The target, a DUF7674 family protein from Rhodocyclales: MQTNAEFFRDARSKFPSLTEKADFHHLKYWGETPSEEQDSYSWFESVARALNSEMKREAYVKETRDFFAYVATILGNSSTEVQNCIDVAFVENLFWEVSPTKAGPYWALLPKSLQELYVDFHHRTPL

The starting binder, a nanobody numbered sequentially along its chain: QVQLQESGGGLVQAGGSLRLSCKASGITVSTNIMTWYRQAPGKERELVALIDIDGNTQTVDSVKGRFTISRDNVQNTVYLEMNNLKPEDTAVYYCNALGVYTDDRYWGQGTQVTVSS

Predicted complex (target, then binder):
């Protein structure tokens, strides 16, 4: 995976249900539907917001696990541009306003490589 | 029919120890995220510890080093070893199972832990 544009396209193709949720949150927060040319980085913030919303509902467990595994695979096989997007746009924004009680199971599903990015930035777990 | 049965609660002096058990039937503890929660009167339920399907454990900071979660796959049972108990640990403790592949959640009825000063 070489560019955020490739990452954007691949994620949307492989995770259509999550894409719909993320696009809703993207429109709500940014006022526009996402475009590859302008939003390939910021859309992954919207993915994190969508997943955080599902965590607050204690739902979407299997799909969240599958997406976490996918992102961990991309992290290990990608350019520094994409790694930075994963780290800063996606992982940094995970668990925002999610109580420790609701975050726990999703944290358990987050691969260690992504957990390490989270702790490196936040200096704590979301538990 | 899925059932989670907690046991091992009771009254204990501060500094004491208890071991809680959660016997599962109708599900397999090794294919679920197994979590201990607690709820004190007038407070929201809070996570205490969990063990995932790979056997990795997590505990919240307030009980880290004092509480240990473990699993016995043969007995289909999850444990919470509680040491150096404090009055603020007084709560009803609940076992929870979350199916990683099904999104199903199951709760036990709870076991009371009371820590006197």
């Amino acid at each position: 995976m070489q560019t955020n544009a490739e990452f954007f396209r691949d994620a949307r193709s492989k995770f259509p249900s999550l894409t719909e949720k993320a696009d809703f949150h993207h429109l709500k927060y940014w006022g526009e539907t996402p475009s590859e040319e302008q939003d390939s980085y910021s859309w992954f913030e919207s993915v994190a917001r969508a997943l955080n919303s599902e965590m607050k509902r204690e739902a979407y467990v299997k799909e969240t696990r599958d997406f976490f595994a996918y992102v961990a695979t991309i992290l290990g096989n990608s350019s520094t541009e994409v790694q930075n997007c994963i780290d800063v746009a996606f992982v940094e924004n995970l668990f925002w306003e999610v109580s420790p009680t609701k975050a726990g199971p999703y944290w358990a599903l987050l691969p260690k490589s992504l957990q390490e990015l989270y702790v490196d930035f936040h200096h704590r777990t979301p538990l | 029919q899925v059932q989670l049965q907690e046991s091992g609660g009771g009254l204990v002096q501060a500094g004491g120890s208890l071991r809680l058990s959660c016997k599962a039937s109708g599900i397999t503890v090794s294919t679920n995220i197994m979590t201990w929660y607690r709820q004190a009167p007038g407070k929201e339920r809070e996570l205490v510890a969990l063990i995932d399907i790979d056997g990795n454990t997590q505990t919240v900071d307030s009980v880290k080093g004092r509480f240990t979660i473990s699993r016995d796959n043969v007995q289909n049972t999850v444990y919470l070893e509680m040491n150096n108990l404090k009055p603020e640990d007084t709560a009803v403790y609940y076992c929870n199972a979350l199916g990683v592949y099904t999104d199903d959640r199951y709760w036990g009825q709870g076991t009371q832990v009371t820590v006197s000063s």

The site was largely helical, taking in target V61, K62 and R65 and the stretch from P100 to L109, with E58 and L127 in loops. The binder's CDR3 met the region from target E58 to R65, while CDR1 and CDR2 lay against G104 to L109, and framework residues Y37, R45 and L47 met target T101. All structures and binding effects described here were computed, not measured.

## Variant 1: V100→R

The V100→R variant's affinity was estimated to be lower than that of the running best, then the starting design. In CDR3, valine had packed against target R65 and L109, whereas arginine offered only a backbone hydrogen bond to R65. Lost nonpolar packing and a positive charge near another arginine probably both counted against it.

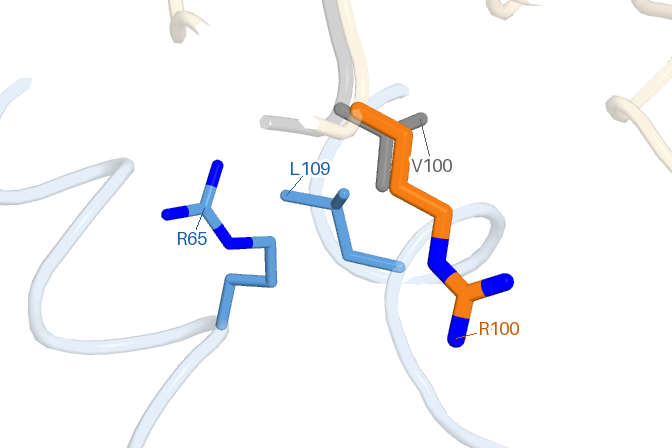
V100→R near target R65 and L109, with the old binder laid onto the new pose, the old side chain gray, the new one orange and target residues blue. Here and below, any dashes link polar atoms that lie close in one sampled model; some don't hold up in repeat predictions, and the text doesn't count them.

## Variant 2: Y101→S

With Y101→S present, the binder's hold was predicted to tighten. The CDR3 tyrosine had rested on target R65, and serine only grazed K62 and R65. Reduced contact does not explain the gain, though a small polar residue may have been easier to accommodate beside these long, charged side chains. This variant became the running best.

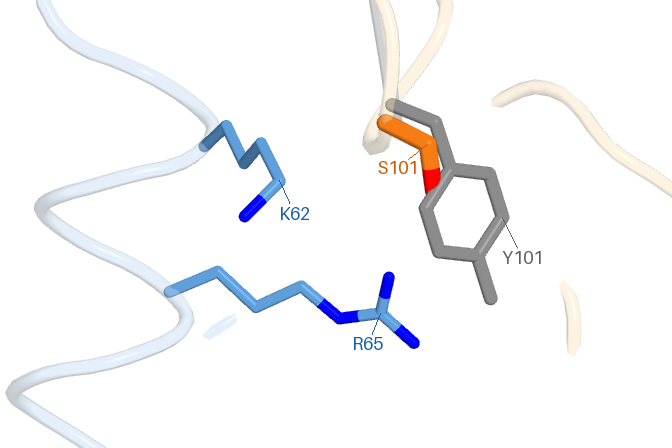
Y101→S beside target K62 and R65.

## Variant 3: I53→L, Q58→L and L98→V

The computed verdict on I53→L, Q58→L and L98→V together was much weaker binding. In CDR2, position 53 remained marginal, while leucine at 58 kept target L127 but lost W107. In CDR3, V98 still reached target V61 and P105. Elsewhere, hydrogen bonds shifted and binder L47 stopped packing on target T101. Losing the tryptophan contact may have mattered, but no mutation could be blamed individually.

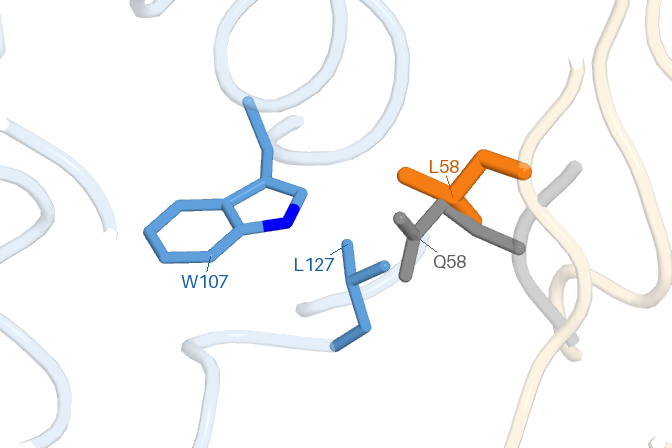
Q58→L with target W107 and L127.

## Variant 4: D103→W

Affinity with D103→W was estimated to fall below that of the running best. The CDR3 aspartate had hydrogen-bonded to the target backbone at V61 and K62, although it lay near the like charge of E63. Tryptophan spread across target V61, K62, R65 and L109, but binder L98 lost its packing on V61 and P105, and binder R105 its hydrogen bond to target E58. The bulky ring apparently gained contact at its neighbors' expense.

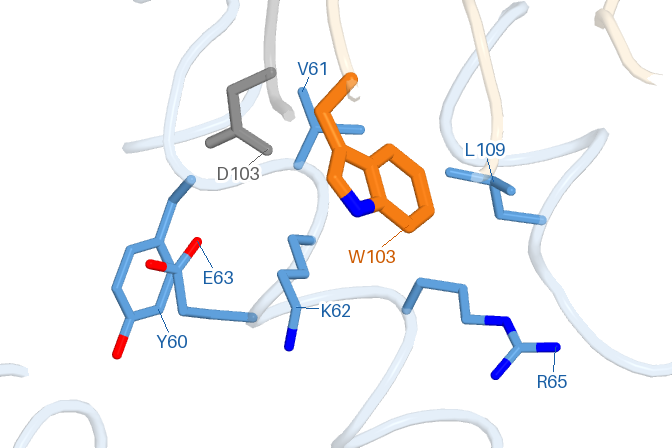
D103→W among target V61, K62, R65 and L109.

## Variant 5: L50→I, L98→F and D103→T

Given L50→I, L98→F and D103→T, the hold was expected to loosen greatly. The original residues had covered target G104 and A108 from CDR2, and V61, K62 and P105 from CDR3. The variant could not be placed reliably on the target, so its contacts and the cause remained unknown.

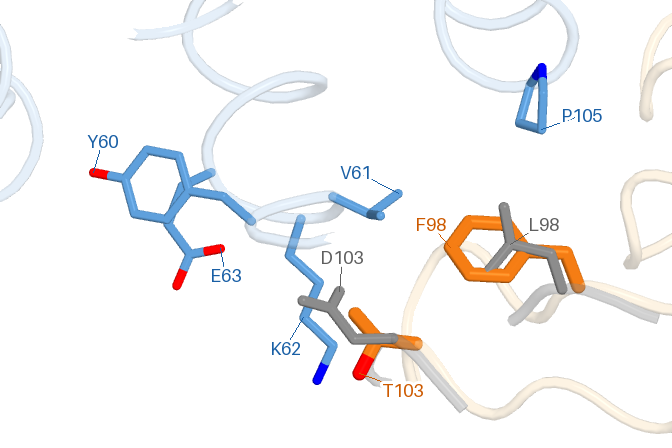
D103→T and L98→F, shown with target V61, K62, E63 and P105.

## Variant 6: I33→L, D52→R and D103→N

For I33→L, D52→R and D103→N, the modelled verdict was weaker binding. In CDR1, L33 kept target P105 but exchanged L109 for A108. In CDR2, R52 packed on A108 and hydrogen-bonded to its backbone. N103 lacked the aspartate's hydrogen bonds, and binder L98 lost target V61. These losses plausibly outweighed the arginine's new contacts.

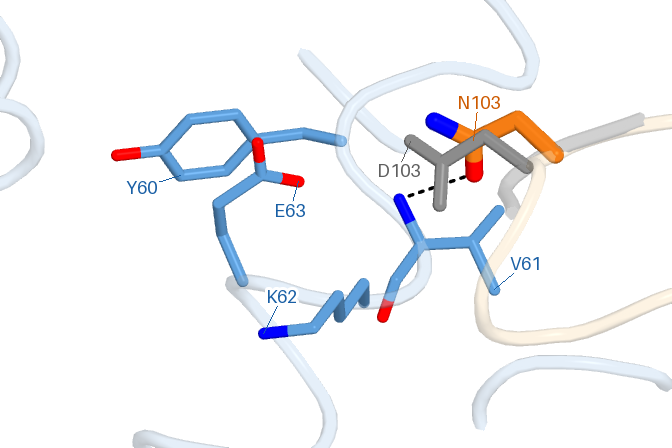
D103→N near target V61, K62 and E63.

## Variant 7: T31→R, S101→Y and R105→D

The variant with T31→R, S101→Y and R105→D had an estimated affinity far below that of the running best. Position 31 in CDR1 made no lasting contact either way, and the restored tyrosine only brushed target K62 and R65. Binder R105 had packed on target E58 and bonded to its backbone, but aspartate did neither. Charge reversal near that glutamate was a likely liability, compounded by undoing Y101→S.

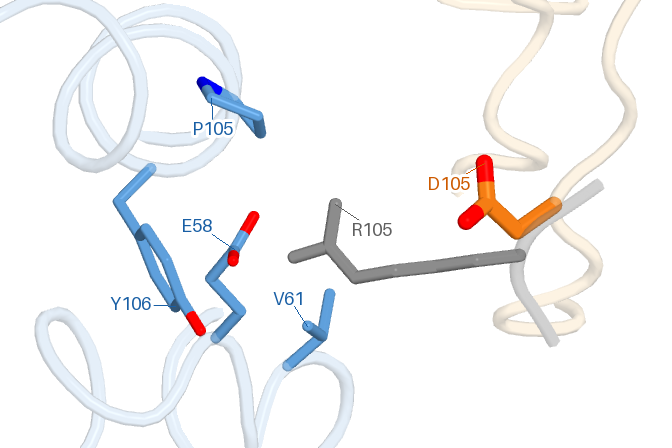
R105→D with target E58, V61, P105 and Y106.

## Variant 8: Q58→E

With Q58→E in place, the hold was predicted to stay about the same. Glutamate preserved the packing on target W107 and L127 and added a hydrogen bond to W107. The cost of drawing a carboxylate partly out of water may have offset that bond. The running best kept its glutamine.

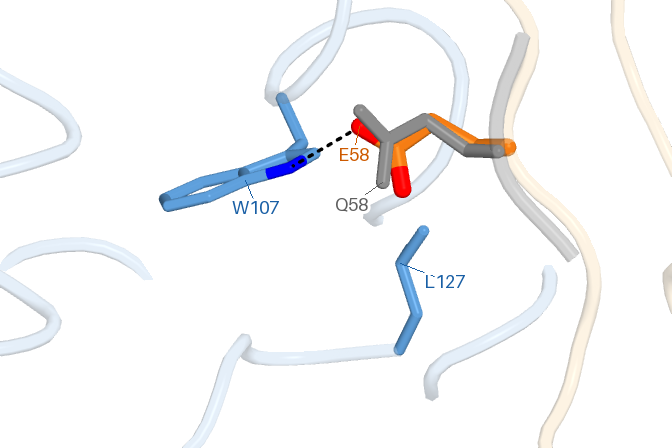
Q58→E against target W107 and L127.

## Variant 9: D52→E, V100→T and D103→S

The predicted verdict for D52→E, V100→T and D103→S was a large loss of binding. E52 packed on target A108, and both it and binder D54 formed salt bridges with target K112. However, T100 kept target L109 but lost R65, S103 bonded to the backbone of K62 but not V61, and binder R105 lost its hydrogen bond to target E58. The salt bridges seemingly could not compensate for the disturbed CDR3.

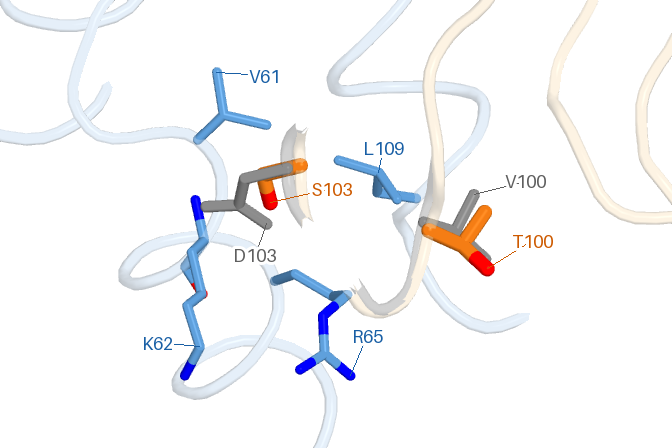
D103→S and V100→T near target V61, K62, R65 and L109, with the old binder laid onto the new pose.

## Variant 10: L98→I

The L98→I variant's estimated affinity was close to that of the running best. Isoleucine packed on target V61 and P105 as leucine had, and binder D103 gained contact with target Y60. This nonpolar patch appeared to accept either isomer, and leucine was retained.

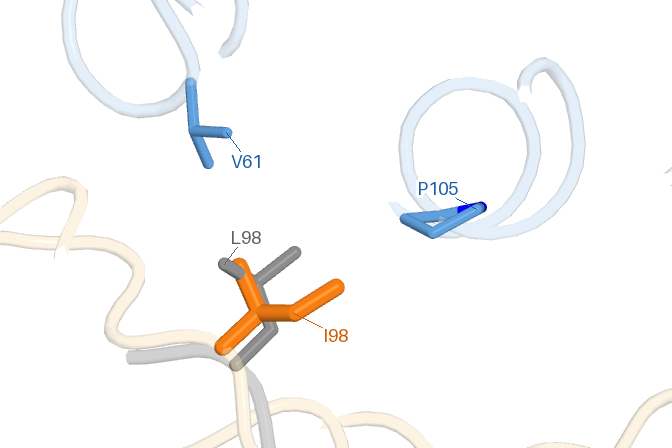
L98→I against target V61 and P105.

## Variant 11: L98→E, D103→Q and R105→K

Once L98→E, D103→Q and R105→K were introduced, the hold was expected to loosen sharply. All three CDR3 positions had engaged the target, at V61, K62, P105 or E58, and no trustworthy binding arrangement emerged. A charge facing nonpolar V61 and P105 was a reasonable suspect, but was never tested alone.

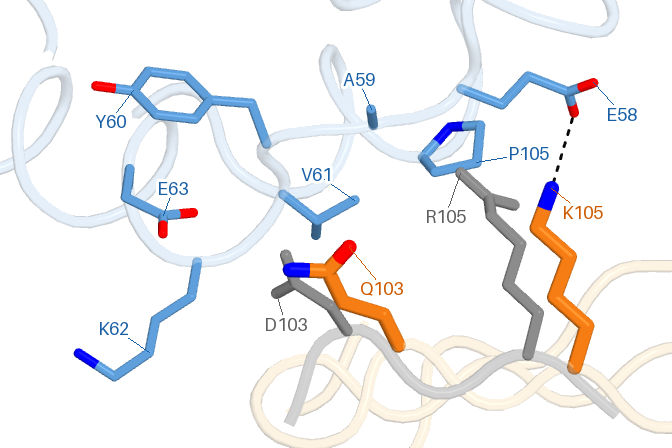
D103→Q and R105→K, shown with target E58, V61, K62 and E63.

## Variant 12: D103→G

The computed verdict on D103→G was improved binding. Glycine gave up the hydrogen bonds to the target backbone and scarcely met V61, but removed the negative charge near target E63. Binder I33 gained target A108 and V100 a backbone hydrogen bond to R65, while L98 lost P105. Tryptophan had also removed the charge, so glycine's minimal size or backbone freedom probably contributed. The mutation joined Y101→S in the running best.

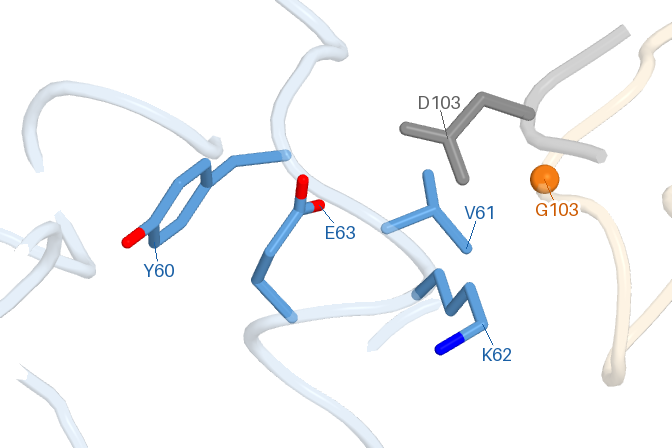
D103→G near target V61, K62 and E63.

## Variant 13: I33→V, L50→F and L98→I

Affinity with I33→V, L50→F and L98→I was estimated to be much lower than that of the running best. Binder I33 and L50 had covered target G104, A108 and L109, and L98 had met V61, but the variant's position on the target was uncertain. Since L98→I had been tolerated earlier, suspicion fell on shortening residue 33 or crowding the helix with a ring at 50.

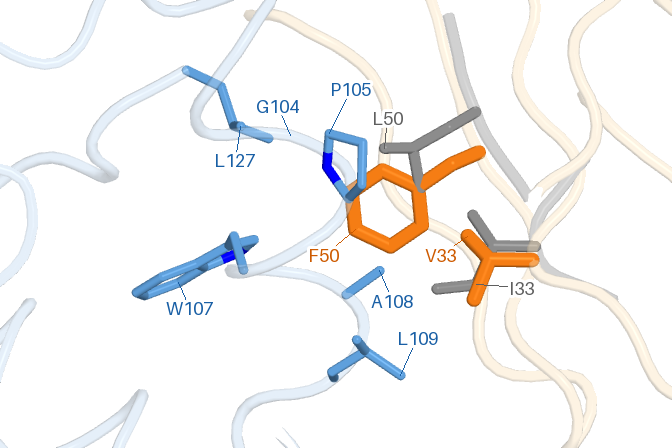
L50→F and I33→V, shown with target G104, P105, A108 and L109.

## Variant 14: D54→L

With D54→L present, the hold was predicted to remain much as it was. Neither residue at this CDR2 position made persistent contact with the target, so the added hydrophobic surface presumably had nothing to cover. The mutation was not kept.

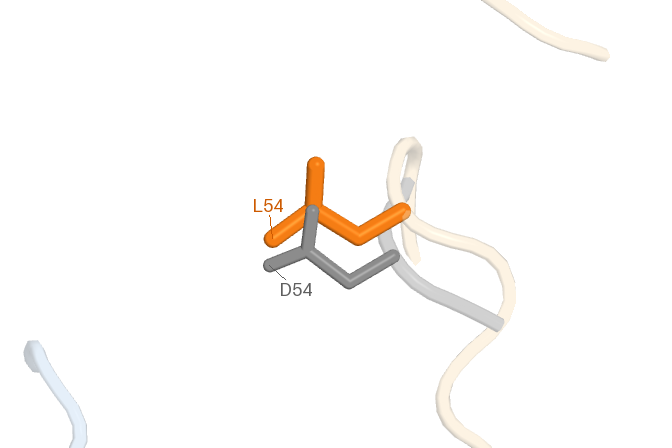
D54→L, with no target residue near enough to draw.

## Variant 15: D52→S, Q58→E and G99→D

For D52→S, Q58→E and G99→D, the modelled verdict was stronger binding. Position 52 still only skimmed target A108, binder E58 again hydrogen-bonded to W107, and D99 in CDR3 made no stable contact. Binder I33 and L98 regained target P105, and V100 added packing on V61 while losing its hydrogen bond to R65. Q58→E alone had been neutral earlier, so the gain may have come from the other mutations or the combination settling the loops. All three were kept.

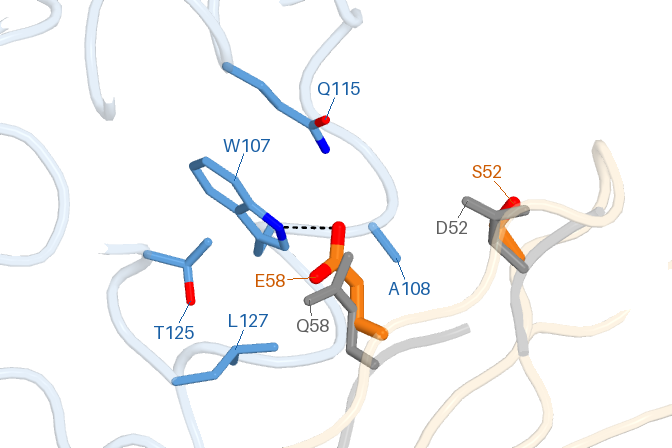
Q58→E and D52→S near target W107, A108 and L127.

## What the target asked of a binder

The best design carried D52→S, Q58→E, G99→D, Y101→S and D103→G. It was predicted to bind far better than the start, with a confidently modelled interface.

Its sequence: QVQLQESGGGLVQAGGSLRLSCKASGITVSTNIMTWYRQAPGKERELVALISIDGNTETVDSVKGRFTISRDNVQNTVYLEMNNLKPEDTAVYYCNALDVSTGDRYWGQGTQVTVSS

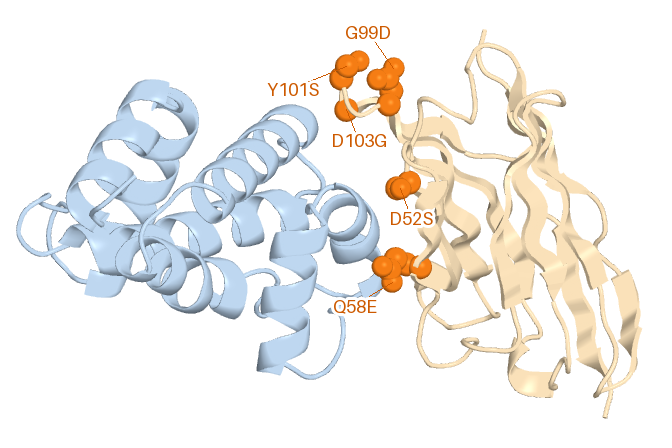
The final complex, with the target pale blue, the binder pale orange and side chains that differ from the start as orange spheres.

The predictions favored an aliphatic core: binder I33 and L50 over the target helix from G104 to L109, leucine or isoleucine at 98 against V61 and P105, and V100 against V61, R65 and L109. Around it, binder Y37 and L47 held target T101, glutamine or glutamate at 58 covered W107 and L127, and binder R105 bonded to the backbone of target E58. Y37 and L47 were never varied, and positions 33, 50 and 105 only in combinations, so their requirements were less certain.

In CDR3, the predictions preferred serine to tyrosine at 101 and glycine at 103. They disfavored arginine at 100, tryptophan at 103, and combinations that remodelled several contacting residues at once. Added hydrogen bonds or salt bridges did not reliably improve predicted binding, particularly when existing packing was lost.